# Shaping a minibinder for a LysR family regulator

The target is a LysR family transcriptional regulator from Actinomycetes, possibly just one domain of it.

Target sequence: MIDLHRLRLLREVHGRGTVHGAARALGYSPSAISQQLAVLEREAGTRLLERVGRNVRLTAAGEVLVRHASVLLEGVEAAEAELAAAASTPSK

Starting minibinder: SALENEEYTPEENWEGLEFAFRTQPSPDEDSEDVAIYREILAAAARGERETYEEKLERIRELIEEIEDEELREEYQEIFDEFAPRIRRAEAREQ

Predicted complex (target, then binder):
Amino acid sequence: MIDLHRLRLLREVHGRGTVHGAARALGYSPSAISQQLAVLEREAGTRLLERVGRNVRLTAAGEVLVRHASVLLEGVEAAEAELAAAASTPSK
Amino acid sequence: SALENEEYTPEENWEGLEFAFRTQPSPDEDSEDVAIYREILAAAARGERETYEEKLERIRELIEEIEDEELREEYQEIFDEFAPRIRRAEAREQ
């Protein structure tokens, strides 16, 4: 099953252009990000990123996955916001 | 980190190595290191007849031939992180 955390990593590496850039931004080691994204590619059955010059770019499959990831992650954020509001309203 | 606590199979560790090499900045097109870079990527590719240890040894030798010191050190870091993981994972499966 596709993991939301790995989808977030994919989007971050794409946005930063490099694994090292994403690692610095998120506070992870580059090897940890690489390992997680390799797992995501295995689960997808195809490559999701490729090198273009000094940056990585999404493959066609990567573009599909990031497009869906953006919607899913927004949905999770909305759910978490509603949960936080509910937890601060009801009596203990 | 929580990302580094998972135990991976030899194949999963190998895929991490391949991913890291494939997403590393490449040499400039006119660099003498381009051929070495392409050979490293080919050796990291799945579907080779070679054992993981044979592939690791070939990759180690190719990294030593990289002329750009910064690039060589970056590739060596990737190798040093993943090669012991692959070897340990193989030992666990035996």
């Amino acid at each position: 099953m596709i993991d939301l955390h790995r989808l977030r990593l994919l989007r971050e590496v794409h946005g930063r252009g490099t694994v090292h850039g994403a690692a610095r931004a998120l506070g992870y080691s580059p090897s940890a990000i690489s390992q997680q994204l390799a797992v995501l590619e295995r689960e997808a059955g195809t490559r999701l990123l490729e090198r273009v010059g000094r940056n990585v770019r999404l493959t066609a499959a990567g573009e599909v996955l990031v497009r869906h990831a953006s919607v899913l992650l927004e949905g999770v954020e909305a759910a978490e916001a509603e949960l936080a509001a509910a937890a601060s309203t009801p009596s203990k | 980190s929580a990302l580094e606590n998972e135990e991976y199979t030899p194949e999963e560790n190998w895929e991490g190595l391949e991913f890291a090499f494939r997403t590393q900045p490449s040499p400039d097109e006119d660099s003498e290191d381009v051929a070495i870079y392409r050979e490293i990527l080919a050796a990291a590719a799945r579907g080779e007849r070679e054992t993981y240890e044979e592939k690791l040894e070939r990759i180690r030798e190719l990294i030593e031939e990289i002329e750009d010191e910064e690039l060589r050190e970056e590739y060596q870091e990737i190798f040093d992180e993943f090669a012991p993981r692959i070897r340990r994972a193989e030992a666990r499966e035996q």

Every structure and outcome here is computed, so treat each effect on binding as a plausible guess that nobody has measured.

## Helices 1 and 4 of the binder

Our first variant combines F19K, R22F and E81K, and it scores far below the starting design, our reference. In that design, the binder's helix 1 lays Phe19 against the target's Ser34, Leu37, Ala38, Glu41 and Leu49. The binder's Arg22 forms a salt bridge with target Glu41, and Glu81, on helix 4, rests on target Ser31. The variant has no reliable pose. Putting a charge on a largely nonpolar patch could explain that, but so could either of the other changes.

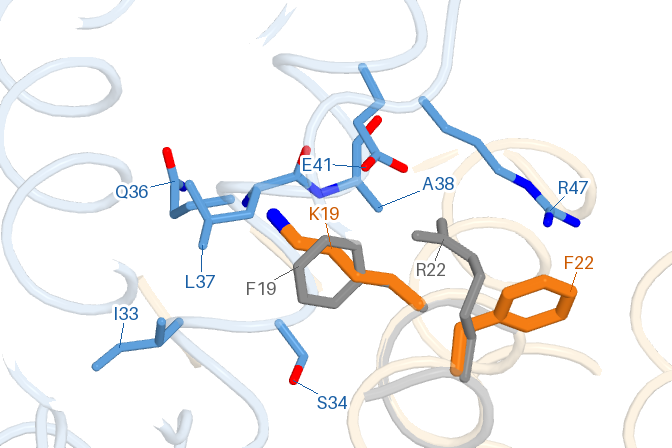
R22F and F19K, laid onto the earlier pose near target Leu37, Ala38, Glu41 and Arg47, with old side chains gray, new ones orange and target residues blue. Here and below, any dashes link polar atoms that lie close in one sampled model; the description keeps to bonds found in a majority of the models.

Next come E18Q and F82Y, together predicted to diminish binding. Neutral Gln18 gives up the salt bridge that Glu18 makes with target Arg47. On helix 4, Tyr82 still leans on target Ser31 and adds hydrogen bonds to the backbone of Ser31 and Gln35. So new hydrogen bonds don't guarantee a better design.

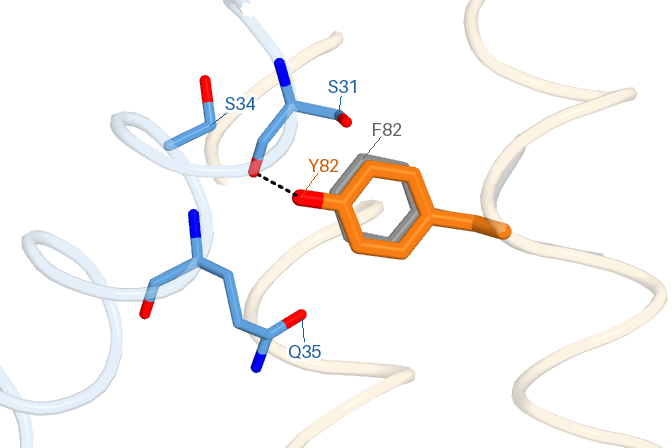
F82Y beside target Ser31, Ser34 and Gln35.

With G16K, R22Q and R85K, the design falls far below the reference, and no dependable pose emerges. Glutamine lacks the charge that pairs Arg22 with target Glu41, and it is shorter than the arginine, which also reaches the backbone of target Leu49. Gly16 lies just off the target's Ser34, Gln35 and Ala38, where a lysine may not fit. Arg85 only grazes target Ser31 and Gln35.

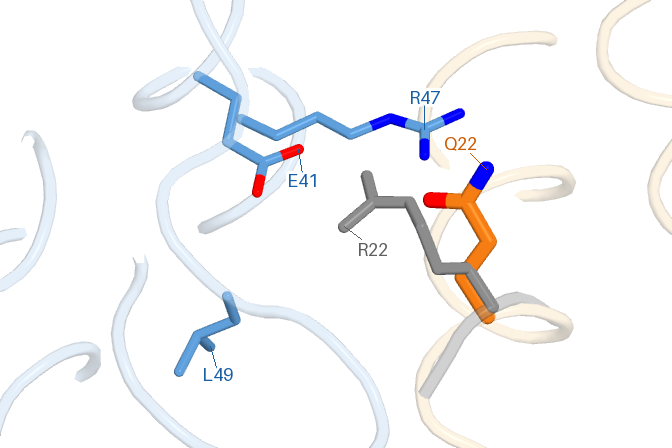
R22Q, laid onto the earlier pose, with target Glu41, Arg47 and Leu49.

Pairing A20V with R85K is predicted to diminish binding sharply. Again the model can't place the binder with confidence, though Ala20 only brushes target Ser34 and Arg85 is just as lightly engaged. Branched valine may crowd helix 1, or the arginine may matter more than it appears to. The contacts don't settle it.

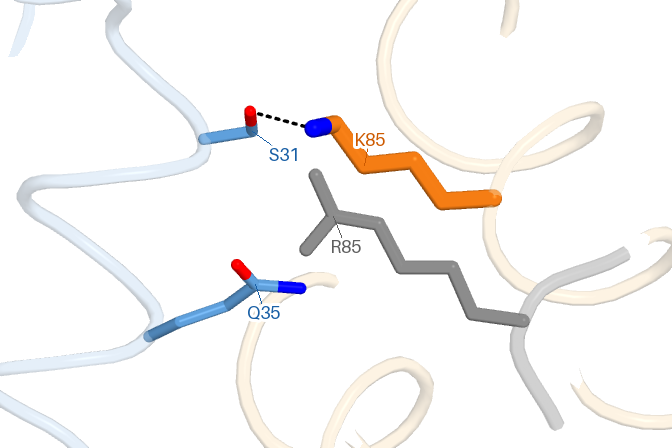
R85K near target Ser31 and Gln35.

The variant carrying E15S and E18R scores below the reference. These helix 1 glutamates pair with target Arg42 and Arg47, respectively. Ser15 merely skims target Ala38, Arg18 finds no lasting partner, and the binder's Phe19 slips off target Leu49. Removing both acids that face these arginines is a plausible cause.

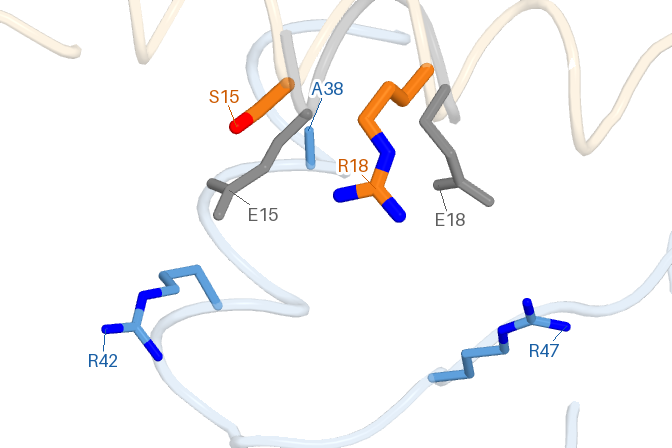
E15S and E18R with target Ala38, Arg42 and Arg47.

## The loops on either side of helix 1

Now take L3E with G16A, which scores about level with the reference. In the binder's N-terminal loop, Leu3 lies against target Leu9, Tyr28, Ala32 and Gln36, and Glu3 holds on to none of them. Meanwhile, Ala16 settles against target Gln35, and the binder's Tyr37 gains a hydrogen bond to target Arg51. Either the leucine contributes little or the gains offset its loss. We keep the reference.

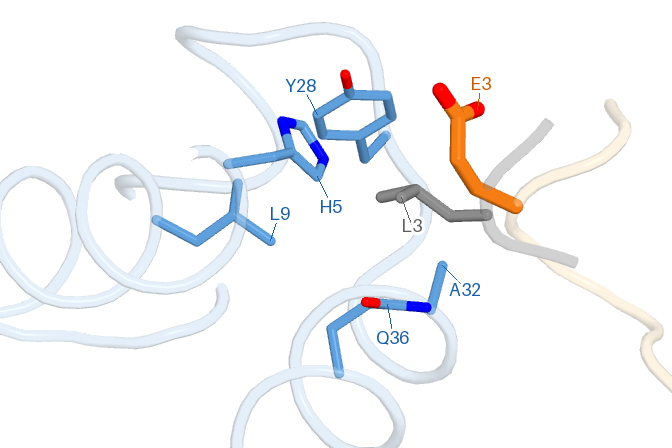
L3E with target Leu9, Tyr28, Ala32 and Gln36.

E6Q and S26P together are predicted to boost binding, and this variant becomes the reference. The binder's residue 6 only trades a faint touch on target Gln36 for one on target Arg6. The clearer change comes in the loop after helix 1. Where Ser26 hovers near target Arg51 and Gly53, Pro26 presses against Arg51 and Arg54 and makes a backbone hydrogen bond to Arg54. Proline restricts the backbone and may steady this loop, though we can't credit it alone.

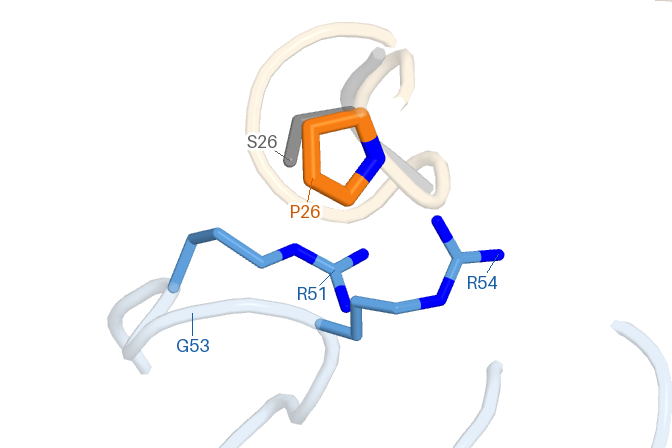
S26P with target Arg51, Gly53 and Arg54.

Adding E11R, N13A and Q24S gives a design that scores above the reference, so we carry all three forward. Look at the charges: Glu11's salt bridge with target Arg42 gives way to an arginine resting against an arginine. Ala13, like Asn13, hardly meets target Gln35. Ser24 keeps the hydrogen bond to target Arg51, which comes from the binder's backbone. The binder's Gln6 does gain a hydrogen bond to target Gln36, but the contacts don't fully explain the improvement.

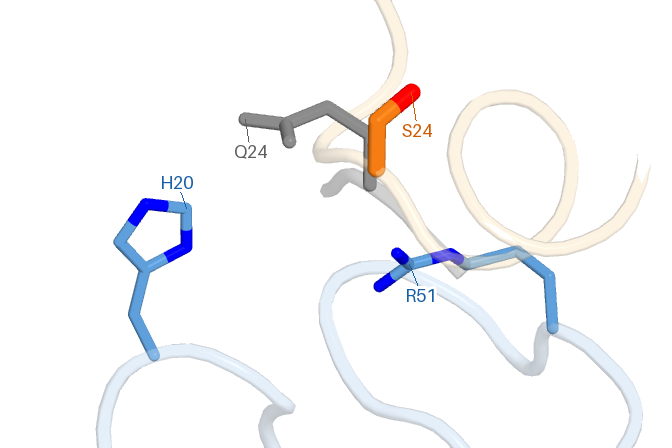
Q24S near target His20 and Arg51.

## The binder's position 19 and the contacts around it

For E15D, F19L and P26S, predicted binding is essentially unchanged, and the reference stays. The shorter Asp15 loses the salt bridge to target Arg42. Leu19 covers most of the phenylalanine's patch but misses target Leu49, which the binder's Thr23 now touches. Ser26 swaps the proline's contacts for a hydrogen bond to the backbone of target Gly53, and the binder's Glu4 picks one up with the backbone of target Ser29. Such rearrangements may make up for the losses.

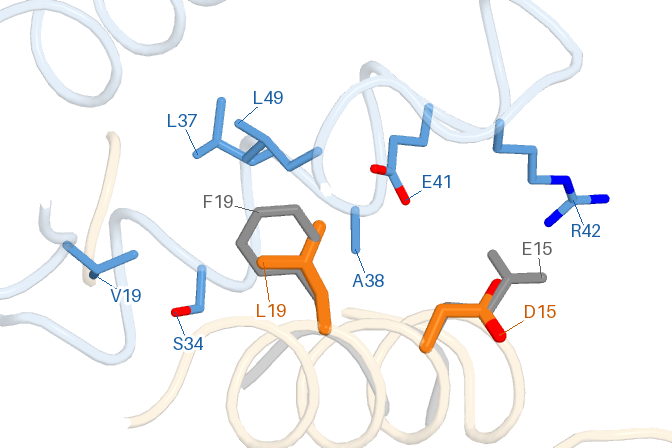
F19L and E15D with target Leu37, Ala38, Glu41, Arg42 and Leu49.

L3Q with E74T also scores on a par with the reference and isn't kept. Gln3 lets go of target Tyr28 and Gln36, and the binder's Gln6 loses its hydrogen bond to Gln36. On helix 4, Thr74 drops a marginal contact with target His20, while the binder's Pro26 gains packing against target Arg54. Leu3 has now been replaced twice without a net cost, which suggests it is dispensable.

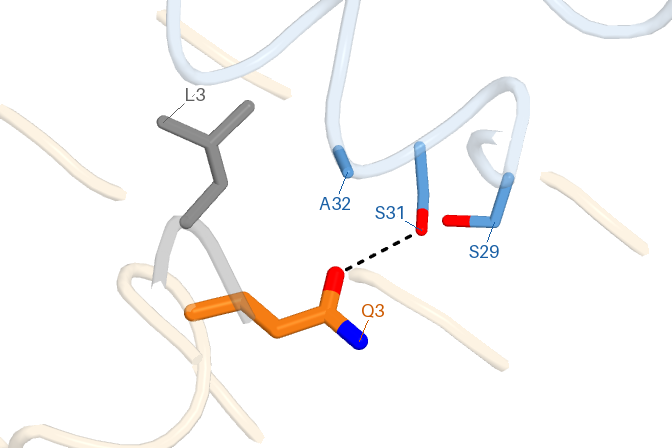
L3Q, with the old binder laid onto the new pose, near target Ser29, Ser31 and Ala32.

Combining E18D and E74F makes no appreciable difference to predicted binding, so again the reference stands. Asp18 loses the salt bridge to target Arg47, but it also escapes Glu18's closeness to the like-charged target Glu41. Phe74 lays its ring against target His20. These effects may cancel; in any case, a design can hold its level without that bridge.

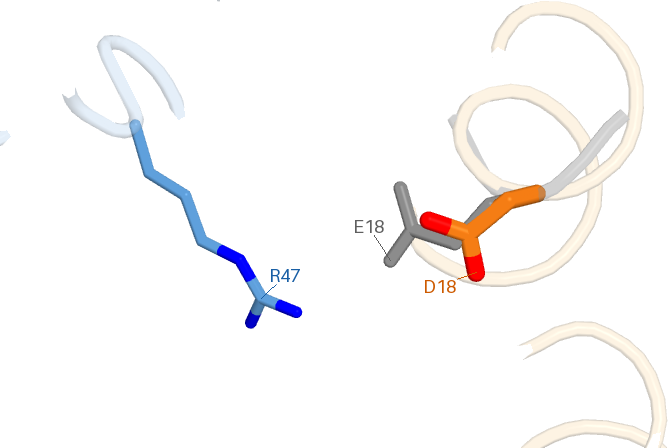
E18D and target Arg47.

A large drop in predicted binding follows E4R, E15D and F19Y. Arg4 loses the glutamate's slight touch on target Ser29 and Ala32, while Asp15 this time keeps the bridge to target Arg42. Tyr19 stays on the patch but misses target Leu49. Leu19 misses it too in a variant that holds level, so that alone is an unlikely explanation. The tyrosine's hydroxyl may suit this nonpolar spot poorly, or the charge reversal in the N-terminal loop may be costly.

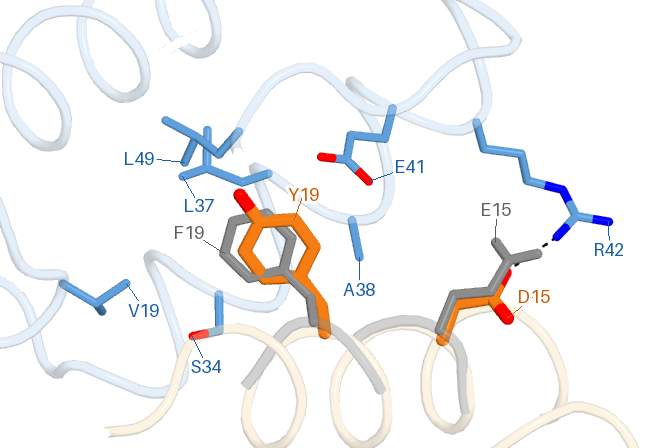
F19Y and E15D with target Leu37, Ala38, Glu41, Arg42 and Leu49.

## From the target's strands to its Ser31 and Gln35

The substitutions R22N, T23Y and P26E put the design below the reference. Plenty is gained: Tyr23 spreads over target Val19, Leu49, Glu50, Arg51 and Val56, Glu26 forms a salt bridge with target Arg51, and the binder's Pro25 and Glu74 engage target His20. But Asn22, left with a backbone hydrogen bond to target Arg51, gives up the arginine's links to Glu41 and Leu49. The binder's Glu81 and Arg85 also lose their hydrogen bonds to target Ser31. Those losses apparently outweigh the gains.

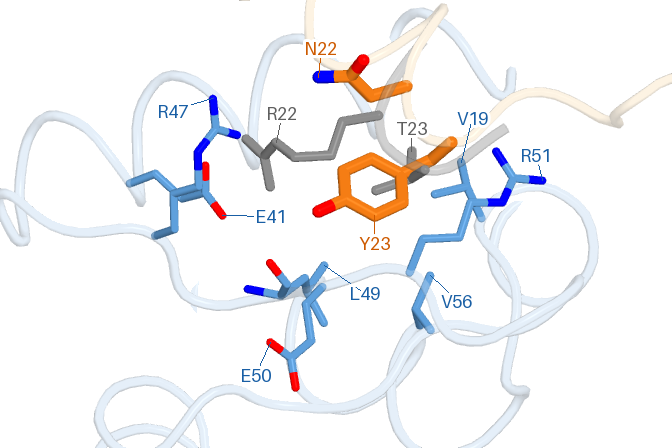
T23Y and R22N with target Val19, Glu41, Leu49, Arg51 and Val56.

Taken together, F19L, P26A and F82T are predicted to diminish binding. Leu19 again misses target Leu49. Ala26 still touches target Arg51 but loses the backbone hydrogen bond to Arg54, and the binder's Asp28 loses its salt bridge to that same arginine. Small Thr82 scarcely reaches target Ser31, whereas Phe82 covers both Ser31 and Gln35, and the binder's Arg85 releases Gln35. Since we've seen Leu19 tolerated, suspicion falls more on the other substitutions.

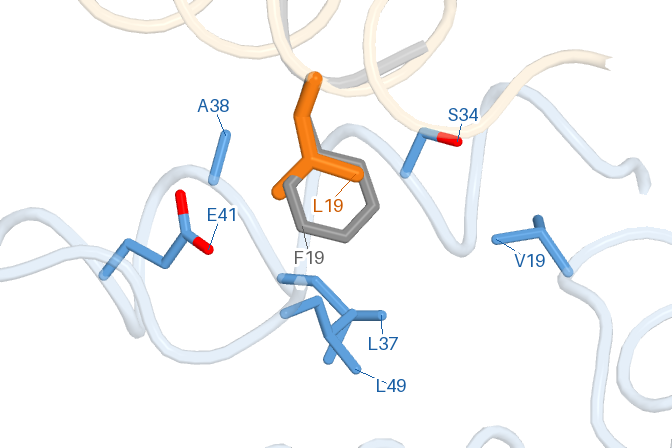
F19L with target Ser34, Leu37, Ala38, Glu41 and Leu49.

When Q6L joins F19T, the variant scores far below the reference. Leu6 has no side-chain group to hydrogen bond with target Gln36. Thr19 reaches only target Ser34 and Ala38, abandoning Leu37, Glu41 and Leu49, and the binder's Thr23 loses its backbone hydrogen bond to target Arg51. The Gln6 bond also disappears in the L3Q variant without a net penalty, so the underfilled patch is the likelier cause.

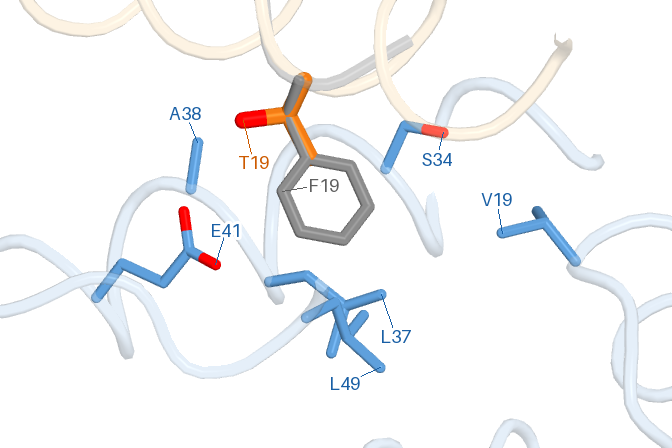
F19T with target Ser34, Leu37, Ala38, Glu41 and Leu49.

Predicted binding diminishes with Y8F, R11E and F82T. In the N-terminal loop, Phe8 still lies on target Gln35 and Val39, but without a hydroxyl it loses the hydrogen bond to Gln36. Glu11 restores the salt bridge with target Arg42, which isn't enough to keep the design level. Thr82 again pulls away from target Gln35, as does the binder's Arg85. That repeated pattern suggests position 82 benefits from bulk.

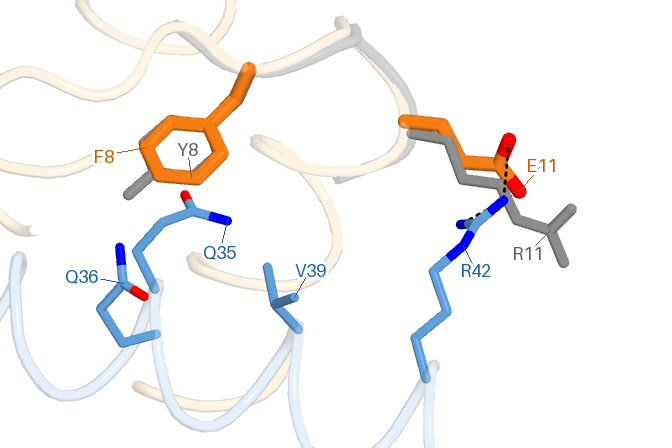
Y8F and R11E with target Gln35, Gln36, Val39 and Arg42.

The pair E74K and E81D scores below the reference. Lys74, like the glutamate, hardly touches target His20. Asp81 remains against target Ser31 but loses the hydrogen bond, probably because it is shorter. Farther away, the binder's Thr23 and Ser24 lose their backbone hydrogen bonds to target Arg51, and packing on that arginine shifts from the binder's Pro26 to its Pro25 and Tyr37. Changes on helix 4 thus seem able to unsettle the loop after helix 1.

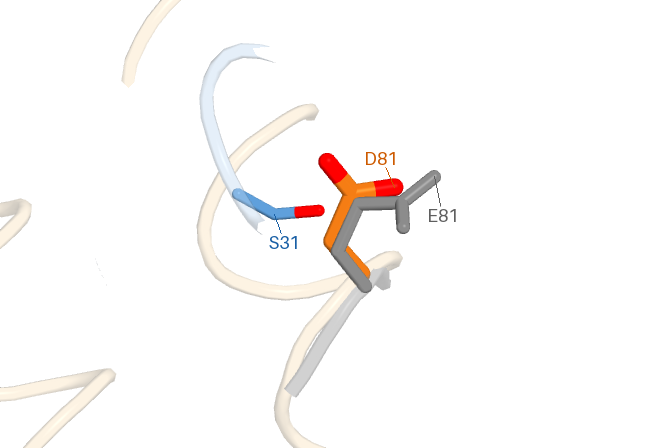
E81D beside target Ser31.

## What this target asks of a binder

The best design overall carries E6Q, E11R, N13A, Q24S and S26P. It scores far above the start, and its interface is predicted with confidence.

Final sequence: SALENQEYTPREAWEGLEFAFRTSPPPDEDSEDVAIYREILAAAARGERETYEEKLERIRELIEEIEDEELREEYQEIFDEFAPRIRRAEAREQ

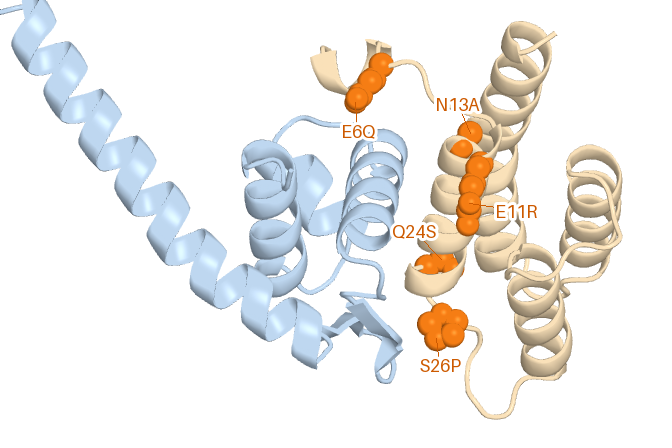
The whole final complex, with the target pale blue, the binder pale orange and side chains that differ from the start as orange spheres.

These lessons are inferences, because the substitutions always come in groups. On the binder's helix 1, the predictions favor a large nonpolar side chain at position 19, over target Leu37, Ala38 and Leu49. Phenylalanine serves, and leucine can be tolerated. They also favor Arg22, whose length and charge suit target Glu41; every variant replacing it scores lower. Keeping an acid at position 15 or 18, facing target Arg42 or Arg47, looks useful, though either bridge can be spared.

In the loop region that follows, they favor backbone hydrogen bonds from the binder's positions 23, 24 and 26 to target Arg51 and Arg54, with proline a good but replaceable choice at 26. Around target Ser31, Gln35 and Gln36, they favor the binder's Tyr8, Glu81 and Arg85 for hydrogen bonding and Phe82 for packing. Binder positions 3 and 74 appear more forgiving.

The predictions argue against polar or charged side chains at position 19, a small one at 82, and shorter ones at 22, 81 or 85. They also warn against judging a design by an added salt bridge or hydrogen bond without checking what the rest of the interface loses.